# Minibinder design review: a HicB family antitoxin

The target is a bacterial type II toxin-antitoxin system HicB family antitoxin.

Target sequence: MKESALYAKIVEWSEEDQCFVGSAPGLVYGGCHGLDEKEVFDKLCQIVDEIIQLYHQEGKSLPPPTAGRDLANSLQQIA

Starting minibinder: MKRKVVKGKDGKRMFVFDDETGAVWYFDLPDLTPKDIEELLKLDPELGKEIIELFPEFADVVKEILSR

Predicted structure:
């Protein structure tokens, strides 16, 4: 889903939890974690896609984009 | 002020939408703990009704926490 590409996705190691944790700042937080970094990233992509669908089903506007080549170009143009 | 619990399409995921902050909290059911549920109910006790309706397997946990 192309709308998923508008949101930065982070997978990072948590020393406290001893696992990888996935999040999308401004969109989704919480229990996306696991011991395989690539699997966590794949799961995070699926979660983001499902959340976007839920926003559409509820008739709610998506949060502001946090990533994307078009966004990066806009930020550079402001500077 | 609106918060809403939504069940994922495979039935193994819980999403909590928080319109006040604009964020979504995600929980995978194998990893969902009574402490996670307690924190959600502190935020909004009315979520307990939605959690029980969508995830009956947590009904005893929700009721125990709300009875404190």

Every structure and binding outcome here is a computational prediction, not a measurement.

## G8Y and Y26I

The starting design is the first baseline, the best design so far. Its Gly8 grazes target Glu50, while Tyr26, on strand 3, pairs backbones with target Tyr29 and Gly31 and rests against Gly31, Cys32, Lys43 and Ile47.

The G8Y/Y26I mutant is predicted to bind worse. It has no reliable bound pose, so contacts cannot show which swap is responsible.

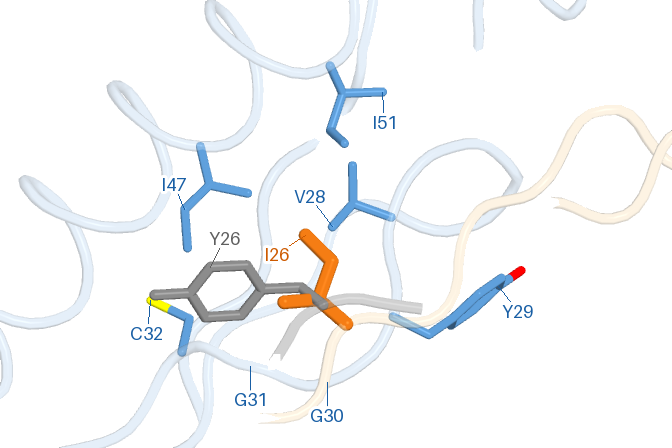
Y26I near target Tyr29, Gly31 and Ile47, with the old side chain gray, the new one orange and target residues blue. The close-ups each come from a single predicted structure, whose polar contacts are dashed; a bond that most other predictions lack is treated as absent in the text.

## F15L and D31N

Binder Phe15, on strand 2, lies against the target helix at Glu50, Ile51 and Leu54. Binder Asp31, in a loop, hydrogen-bonds to target His33.

The prediction for F15L with D31N is a probable impairment. No dependable pose emerges. Leucine may cover the helix less fully than a ring, though the swaps are not separated.

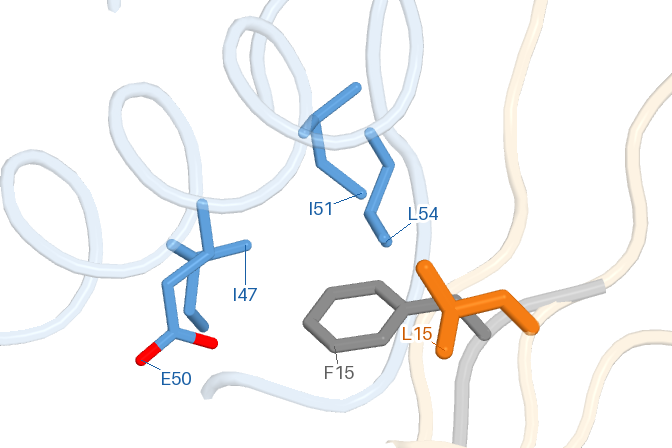
F15L beside target Glu50, Ile51 and Leu54.

## R13K, F15D, F17W and G22S

On binder strand 2, Arg13 bonds to target Gln46 and Glu50, Phe15 covers the helix, and Phe17 touches target Leu54 and Tyr55. Binder Gly22 skims target Gly26, Tyr55 and Pro63.

Against these swaps, the predicted advantage goes to the baseline. The mutant cannot be placed with confidence. One plausible cost is aspartate's charge facing a hydrophobic patch.

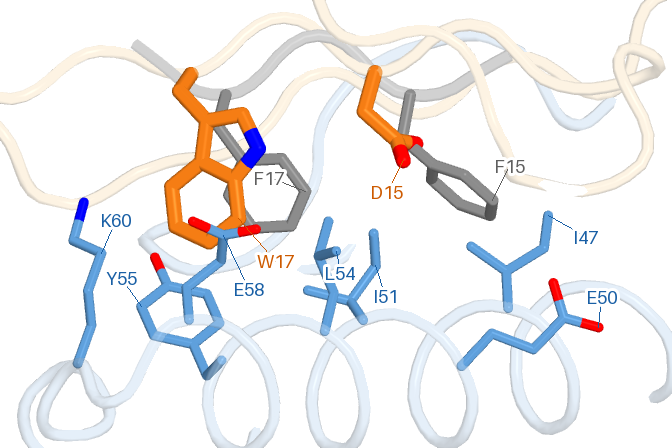
F17W and F15D near target Ile51, Leu54 and Tyr55.

## R13F, F15Y, Y26R and D28A

Binder Arg13 and Asp28 form salt bridges with target Glu50 and Lys43, respectively. Binder Phe15 and Tyr26 contact the target's helix and strand edge.

Modelled in complex, this mutant seems no different as a binder. Its Phe13 and Ala28 make no lasting contact, while Tyr15 retains target Ile51 and Leu54. Binder Arg26 bridges to target Glu50, perhaps compensating for the lost Arg13.

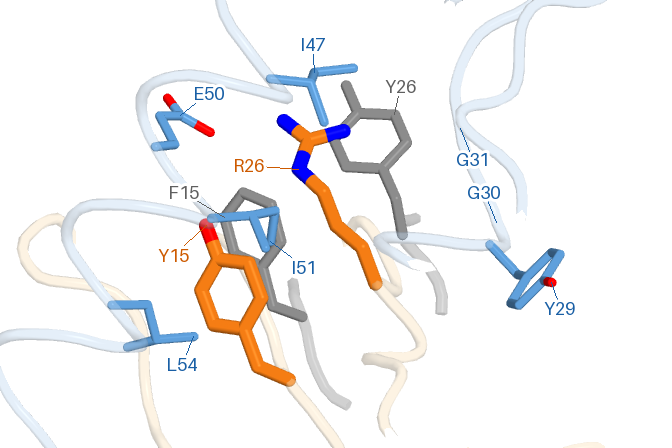
Y26R and F15Y near target Tyr29, Glu50 and Leu54.

## F15L, F17L, D28A and D31Q

Binder Phe15 and Phe17 share target Leu54, while binder Asp28 and Asp31 engage target Lys43 and His33.

These swaps are predicted to leave a poorer binder. With no trustworthy pose, the cause is uncertain, but losing both rings and a salt bridge may remove too much support.

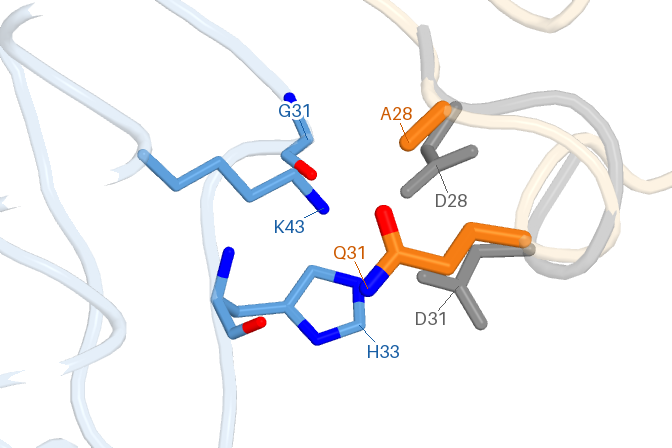
D31Q and D28A, laid onto the earlier design's pose, near target His33 and Lys43.

## K4V, R13S, Y26K and D28Q

Binder Lys4, Arg13 and Asp28 bridge to target Glu58, Glu50 and Lys43, respectively, and binder Tyr26 pairs with the target strand.

The mutant is expected to bind worse. It finds no convincing pose, possibly because the charged partners of those bridges disappear together.

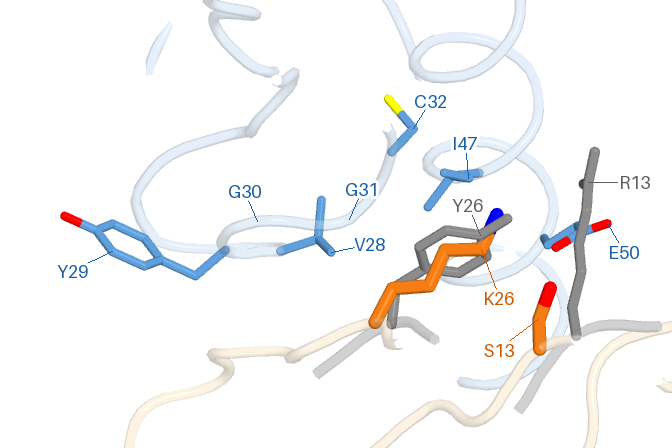
Y26K and R13S near target Tyr29, Ile47 and Glu50.

## V24A and Y26A

On binder strand 3, Val24 pairs backbones with target Leu27 and Tyr29 and touches Ile51. Binder Tyr26 continues the pairing and reaches target Cys32, Lys43 and Ile47.

V24A with Y26A is modelled as a probable improvement and becomes the baseline. Both alanines keep the backbone hydrogen bonds, while binder Arg13 gains target Ile47 and binder Phe17 gains target Ile51. Smaller side chains may let strand 2 settle closer, outweighing the lost tyrosine packing.

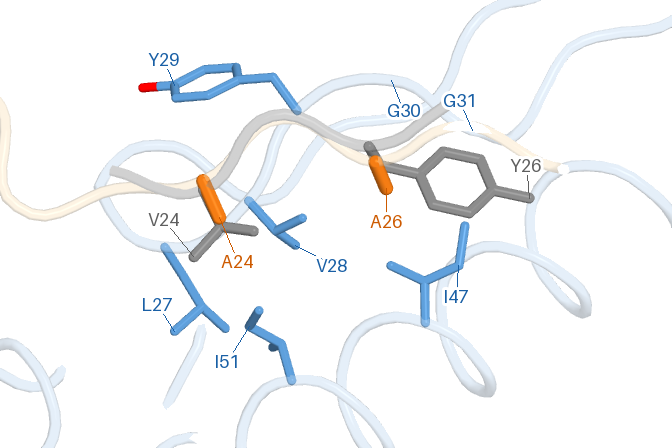
Y26A and V24A near target Leu27, Tyr29, Gly31 and Ile51.

## G8P, K9R, A26L and D28E

Binder Gly8 brushes target Glu50, which also bonds to the backbone of binder Lys9. Binder Ala26 pairs with target Tyr29 and Gly31, and binder Asp28 now scarcely reaches target Lys43.

In predicted binding, the baseline has the advantage. Binder Pro8 and Arg9 lose touch, although Glu28 bridges to target Lys43. Binder Leu26 adds packing but gives up the backbone bond to target Gly31, suggesting that bulk can disturb the pairing.

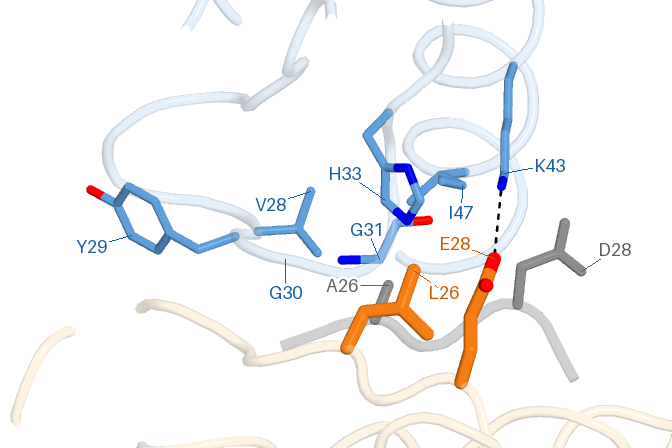
A26L and D28E near target Gly31, Lys43 and Ile47.

## R13W and W25Y

Binder Arg13 touches target Ile47 and bridges to Glu50, while binder Trp25 leans on target Tyr29.

The modelled R13W/W25Y mutant is seemingly a stronger binder, and both swaps carry forward. Its Trp13 hydrogen-bonds to the target's Gly31 backbone and spreads over Gln46, Ile47 and Glu50. Binder Tyr25 keeps target Tyr29. The indole's broad contact may explain the gain, but neither swap is tested alone.

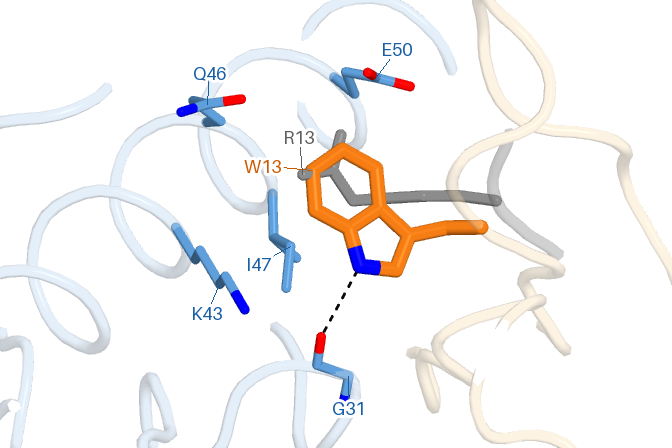
R13W near target Gly31, Gln46, Ile47 and Glu50.

## V6I, W13E, A23I and Y25V

Binder Val6, on strand 1, touches target Leu54. Binder Trp13 spans the target's Gly31 and helix, and binder Ala23 and Tyr25 flank target Tyr29.

Together the swaps are predicted to weaken binding. Binder Glu13 bridges to target Lys43 but sits near the like-charged Glu50. Binder Val25 hardly reaches target Tyr29, and both strand 2 phenylalanines lose target Leu54. Repulsion and thinner packing could both contribute.

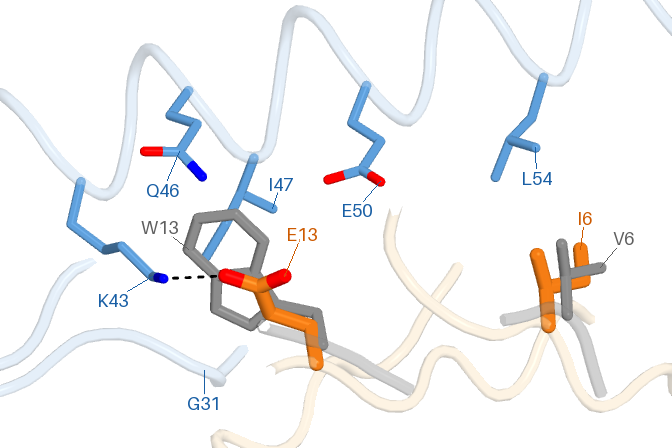
W13E and V6I near target Lys43, Glu50 and Leu54.

## K4G, A26V and D28T

Binder Lys4 bridges to target Glu58, binder Ala26 pairs with the strand beside target Ile47, and binder Asp28 touches target Gly31.

This mutant is predicted to bind far worse, and no reliable pose remains. Glycine removes a charge and may loosen strand 1, while branched valine may crowd the pairing.

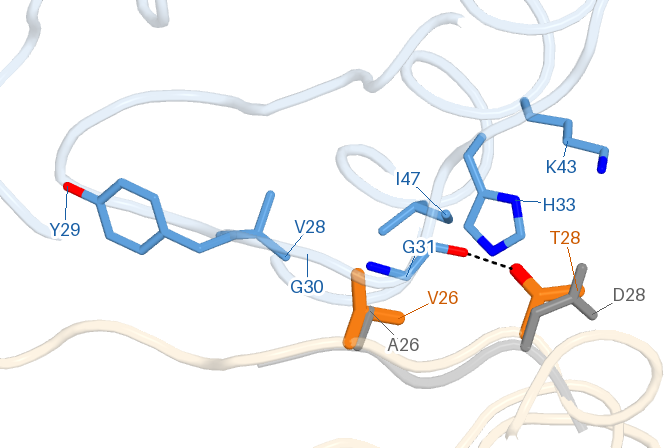
A26V and D28T near target Tyr29, Gly31 and Ile47.

## L29V and P34K

Binder Leu29, in a loop, and Pro34, in helix 1, have no consistent target contact.

L29V with P34K is computed to be a probable wash, so the baseline stands. Neither new residue engages the target. Binder Asp28 and Asp31 lose their contacts with target Gly31 and His33, which suggests those contribute little.

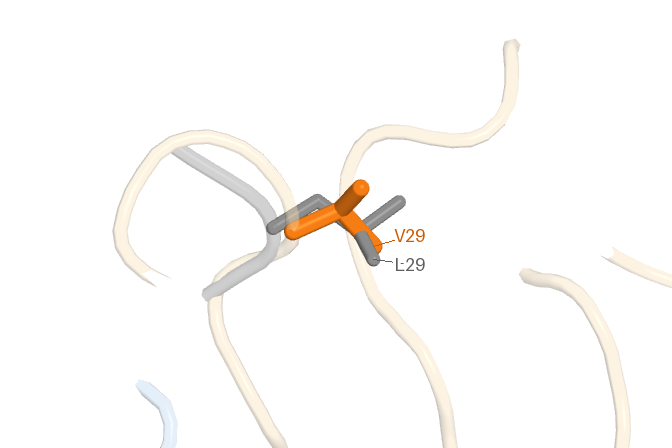
L29V, with no target residue close enough to draw.

## K4R, A23V and D36Q

Binder Lys4 bridges to target Glu58, and binder Ala23 touches target Tyr29. Asp36, in binder helix 1, has no regular target partner.

The predicted advantage goes to the mutant, which becomes the baseline. Its Arg4 keeps the bridge despite approaching target Lys60, Val23 adds target Gly26, and Gln36 stays uninvolved. The extra packing is a plausible, unisolated cause.

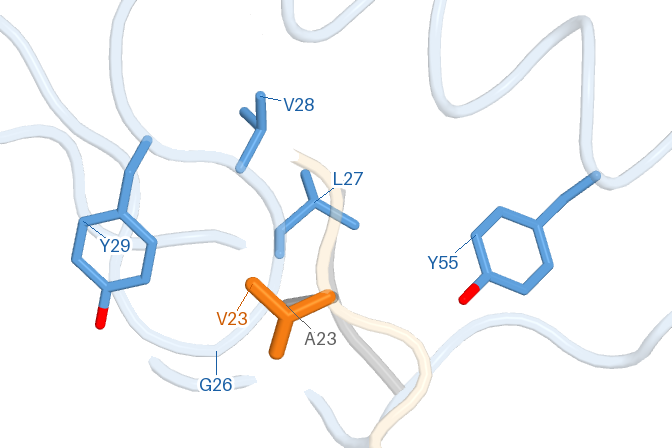
A23V near target Gly26 and Tyr29.

## M1S and V6L

Binder Met1 makes no lasting contact, and Val6 rests on target Leu54.

In the model, M1S with V6L appears to bind more strongly, and both swaps are kept. Binder Ser1 stays free and Leu6 still touches target Leu54, while binder Phe15 and Phe17 lose target Leu54 and Ile51, respectively. These contacts do not explain the gain.

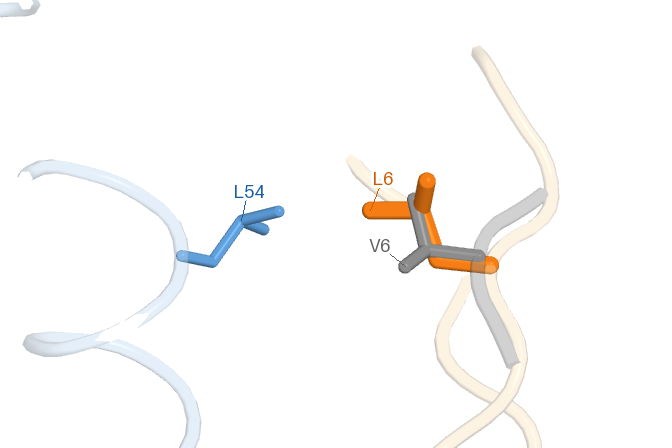
V6L beside target Leu54.

## R3Y and W13R

Binder Arg3, on strand 1, holds no target residue, whereas Trp13 bonds to target Gly31 and covers Gln46, Ile47 and Glu50.

R3Y with W13R is predicted to leave a far poorer binder. Its Tyr3 makes no contact, and Arg13 bridges to target Glu50 but misses Gly31 and Gln46. Binder Phe17 also loses target Leu54. Either loss may matter in this setting.

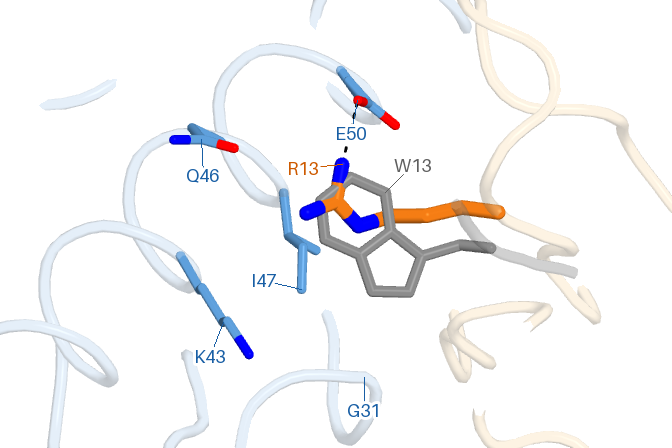
W13R near target Gly31, Ile47 and Glu50.

## W13R and D31Y

Binder Trp13 links target Gly31 with the helix, and binder Asp31 hydrogen-bonds to target His33.

The mutant is expected to bind much worse. Its Tyr31 trades that hydrogen bond for packing, and Arg13 holds only target Ile47 and Glu50. Binder Phe17 again leaves target Leu54, hinting at a shift along strand 2.

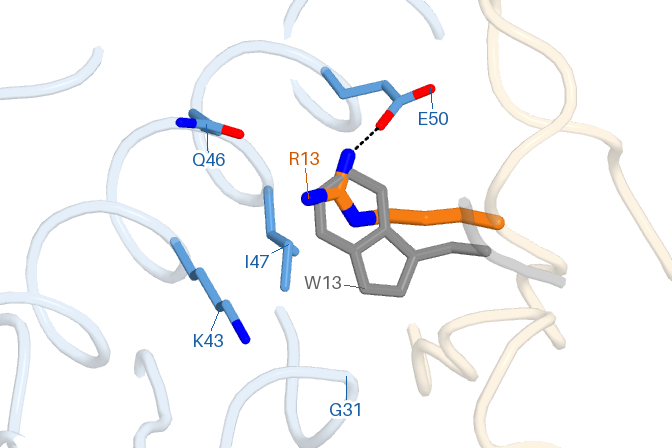
W13R near target Gln46, Ile47 and Glu50.

## W13R, D19E and L54N

Binder Trp13 covers target Gly31 and Ile47, and binder Asp19, in a loop, bridges to target Lys60. The binder's own Leu54, in helix 2, lies outside the interface.

The prediction is a large impairment. Binder Glu19 preserves its bridge and Arg13 pairs with target Glu50, but binder Lys9 and Lys12 lose hydrogen bonds to target Glu50 and Gln46. Replacing tryptophan here is the likeliest cost.

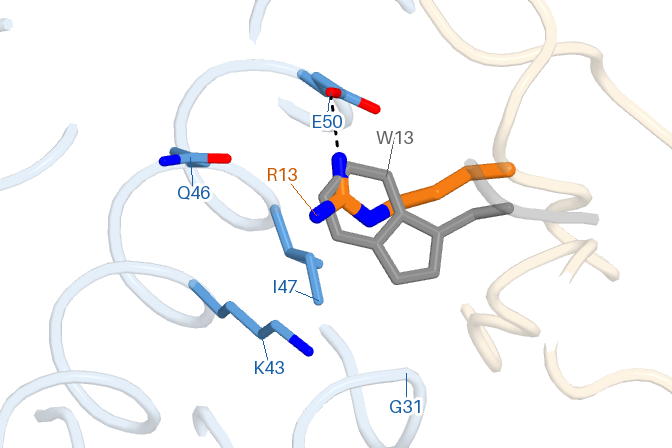
W13R near target Gly31, Gln46 and Glu50.

## G8T and W13R

Binder Gly8 just reaches target Glu50, which binder Trp13 covers along with target Gly31, Gln46 and Ile47.

The baseline holds a wide predicted advantage. Binder Thr8 and Arg13 both contact target Glu50, yet the binder's Lys9 and Lys12 bonds vanish and Phe17 loses target Leu54. The recurring pattern implicates W13R in these surroundings.

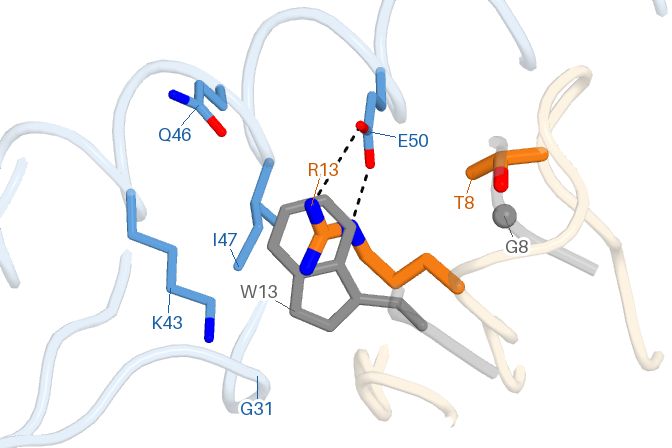
W13R and G8T near target Gln46, Ile47 and Glu50.

## W13R, F17V, G48A and K49R

Binder Trp13 bonds to target Gly31, and binder Phe17 lies on target Leu54 and Tyr55. Gly48 and Lys49, in binder helix 2, make no sustained target contact.

These swaps are predicted to give a better binder, and all carry forward. Its Arg13 engages target Ile47 and Glu50, and Val17 keeps target Tyr55. Binder Leu6 now reaches that tyrosine too, while binder Arg4 lies against target Glu58 and Lys60. The smaller valine may let strand 1 close in, offsetting the lost tryptophan, although the helix swaps could also help indirectly.

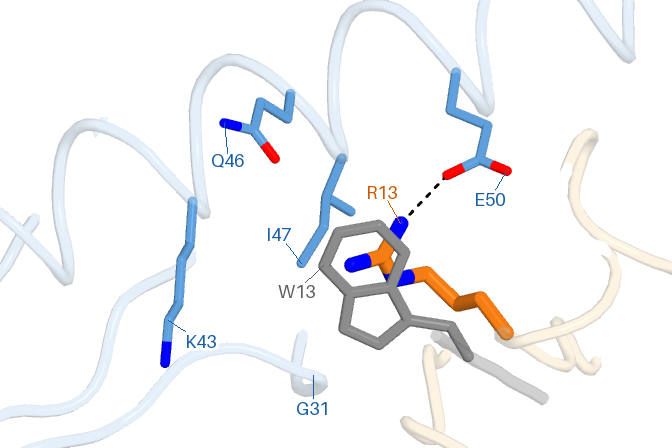
W13R near target Gly31, Lys43, Ile47 and Glu50.

## The resulting design

This last mutant is the best overall, predicted to bind far better than the start. It carries M1S, K4R, V6L, F17V, A23V, V24A, W25Y, Y26A, D36Q, G48A and K49R, with position 13 back at arginine.

Final sequence: SKRRVLKGKDGKRMFVVDDETGVAYAFDLPDLTPKQIEELLKLDPELAREIIELFPEFADVVKEILSR

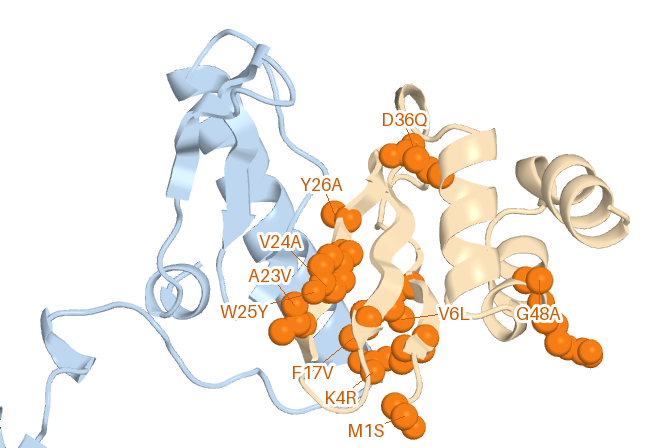
The final complex, with the target pale blue, the binder pale orange and side chains that differ from the start as orange spheres.

## What the target wants

The predictions favor a binder strand that pairs backbones with target Leu27, Tyr29 and Gly31. Alanines at binder positions 24 and 26 suit this pairing, with Val23 and an aromatic residue at 25 flanking target Tyr29.

Over the target helix, from Ile47 to Tyr55, they favor hydrophobic cover from binder Leu6, a ring at 15 and, in the final combination, Val17. Positive binder residues at 4 and 13 complement target Glu58 and Glu50. Position 13 depends on context: returning from tryptophan to arginine is favored only alongside F17V, G48A and K49R.

Swaps to avoid, each seen only in combination, are leucine or aspartate at binder position 15, glutamate at 13, branched side chains at 26, and loss of the positive charge at 4.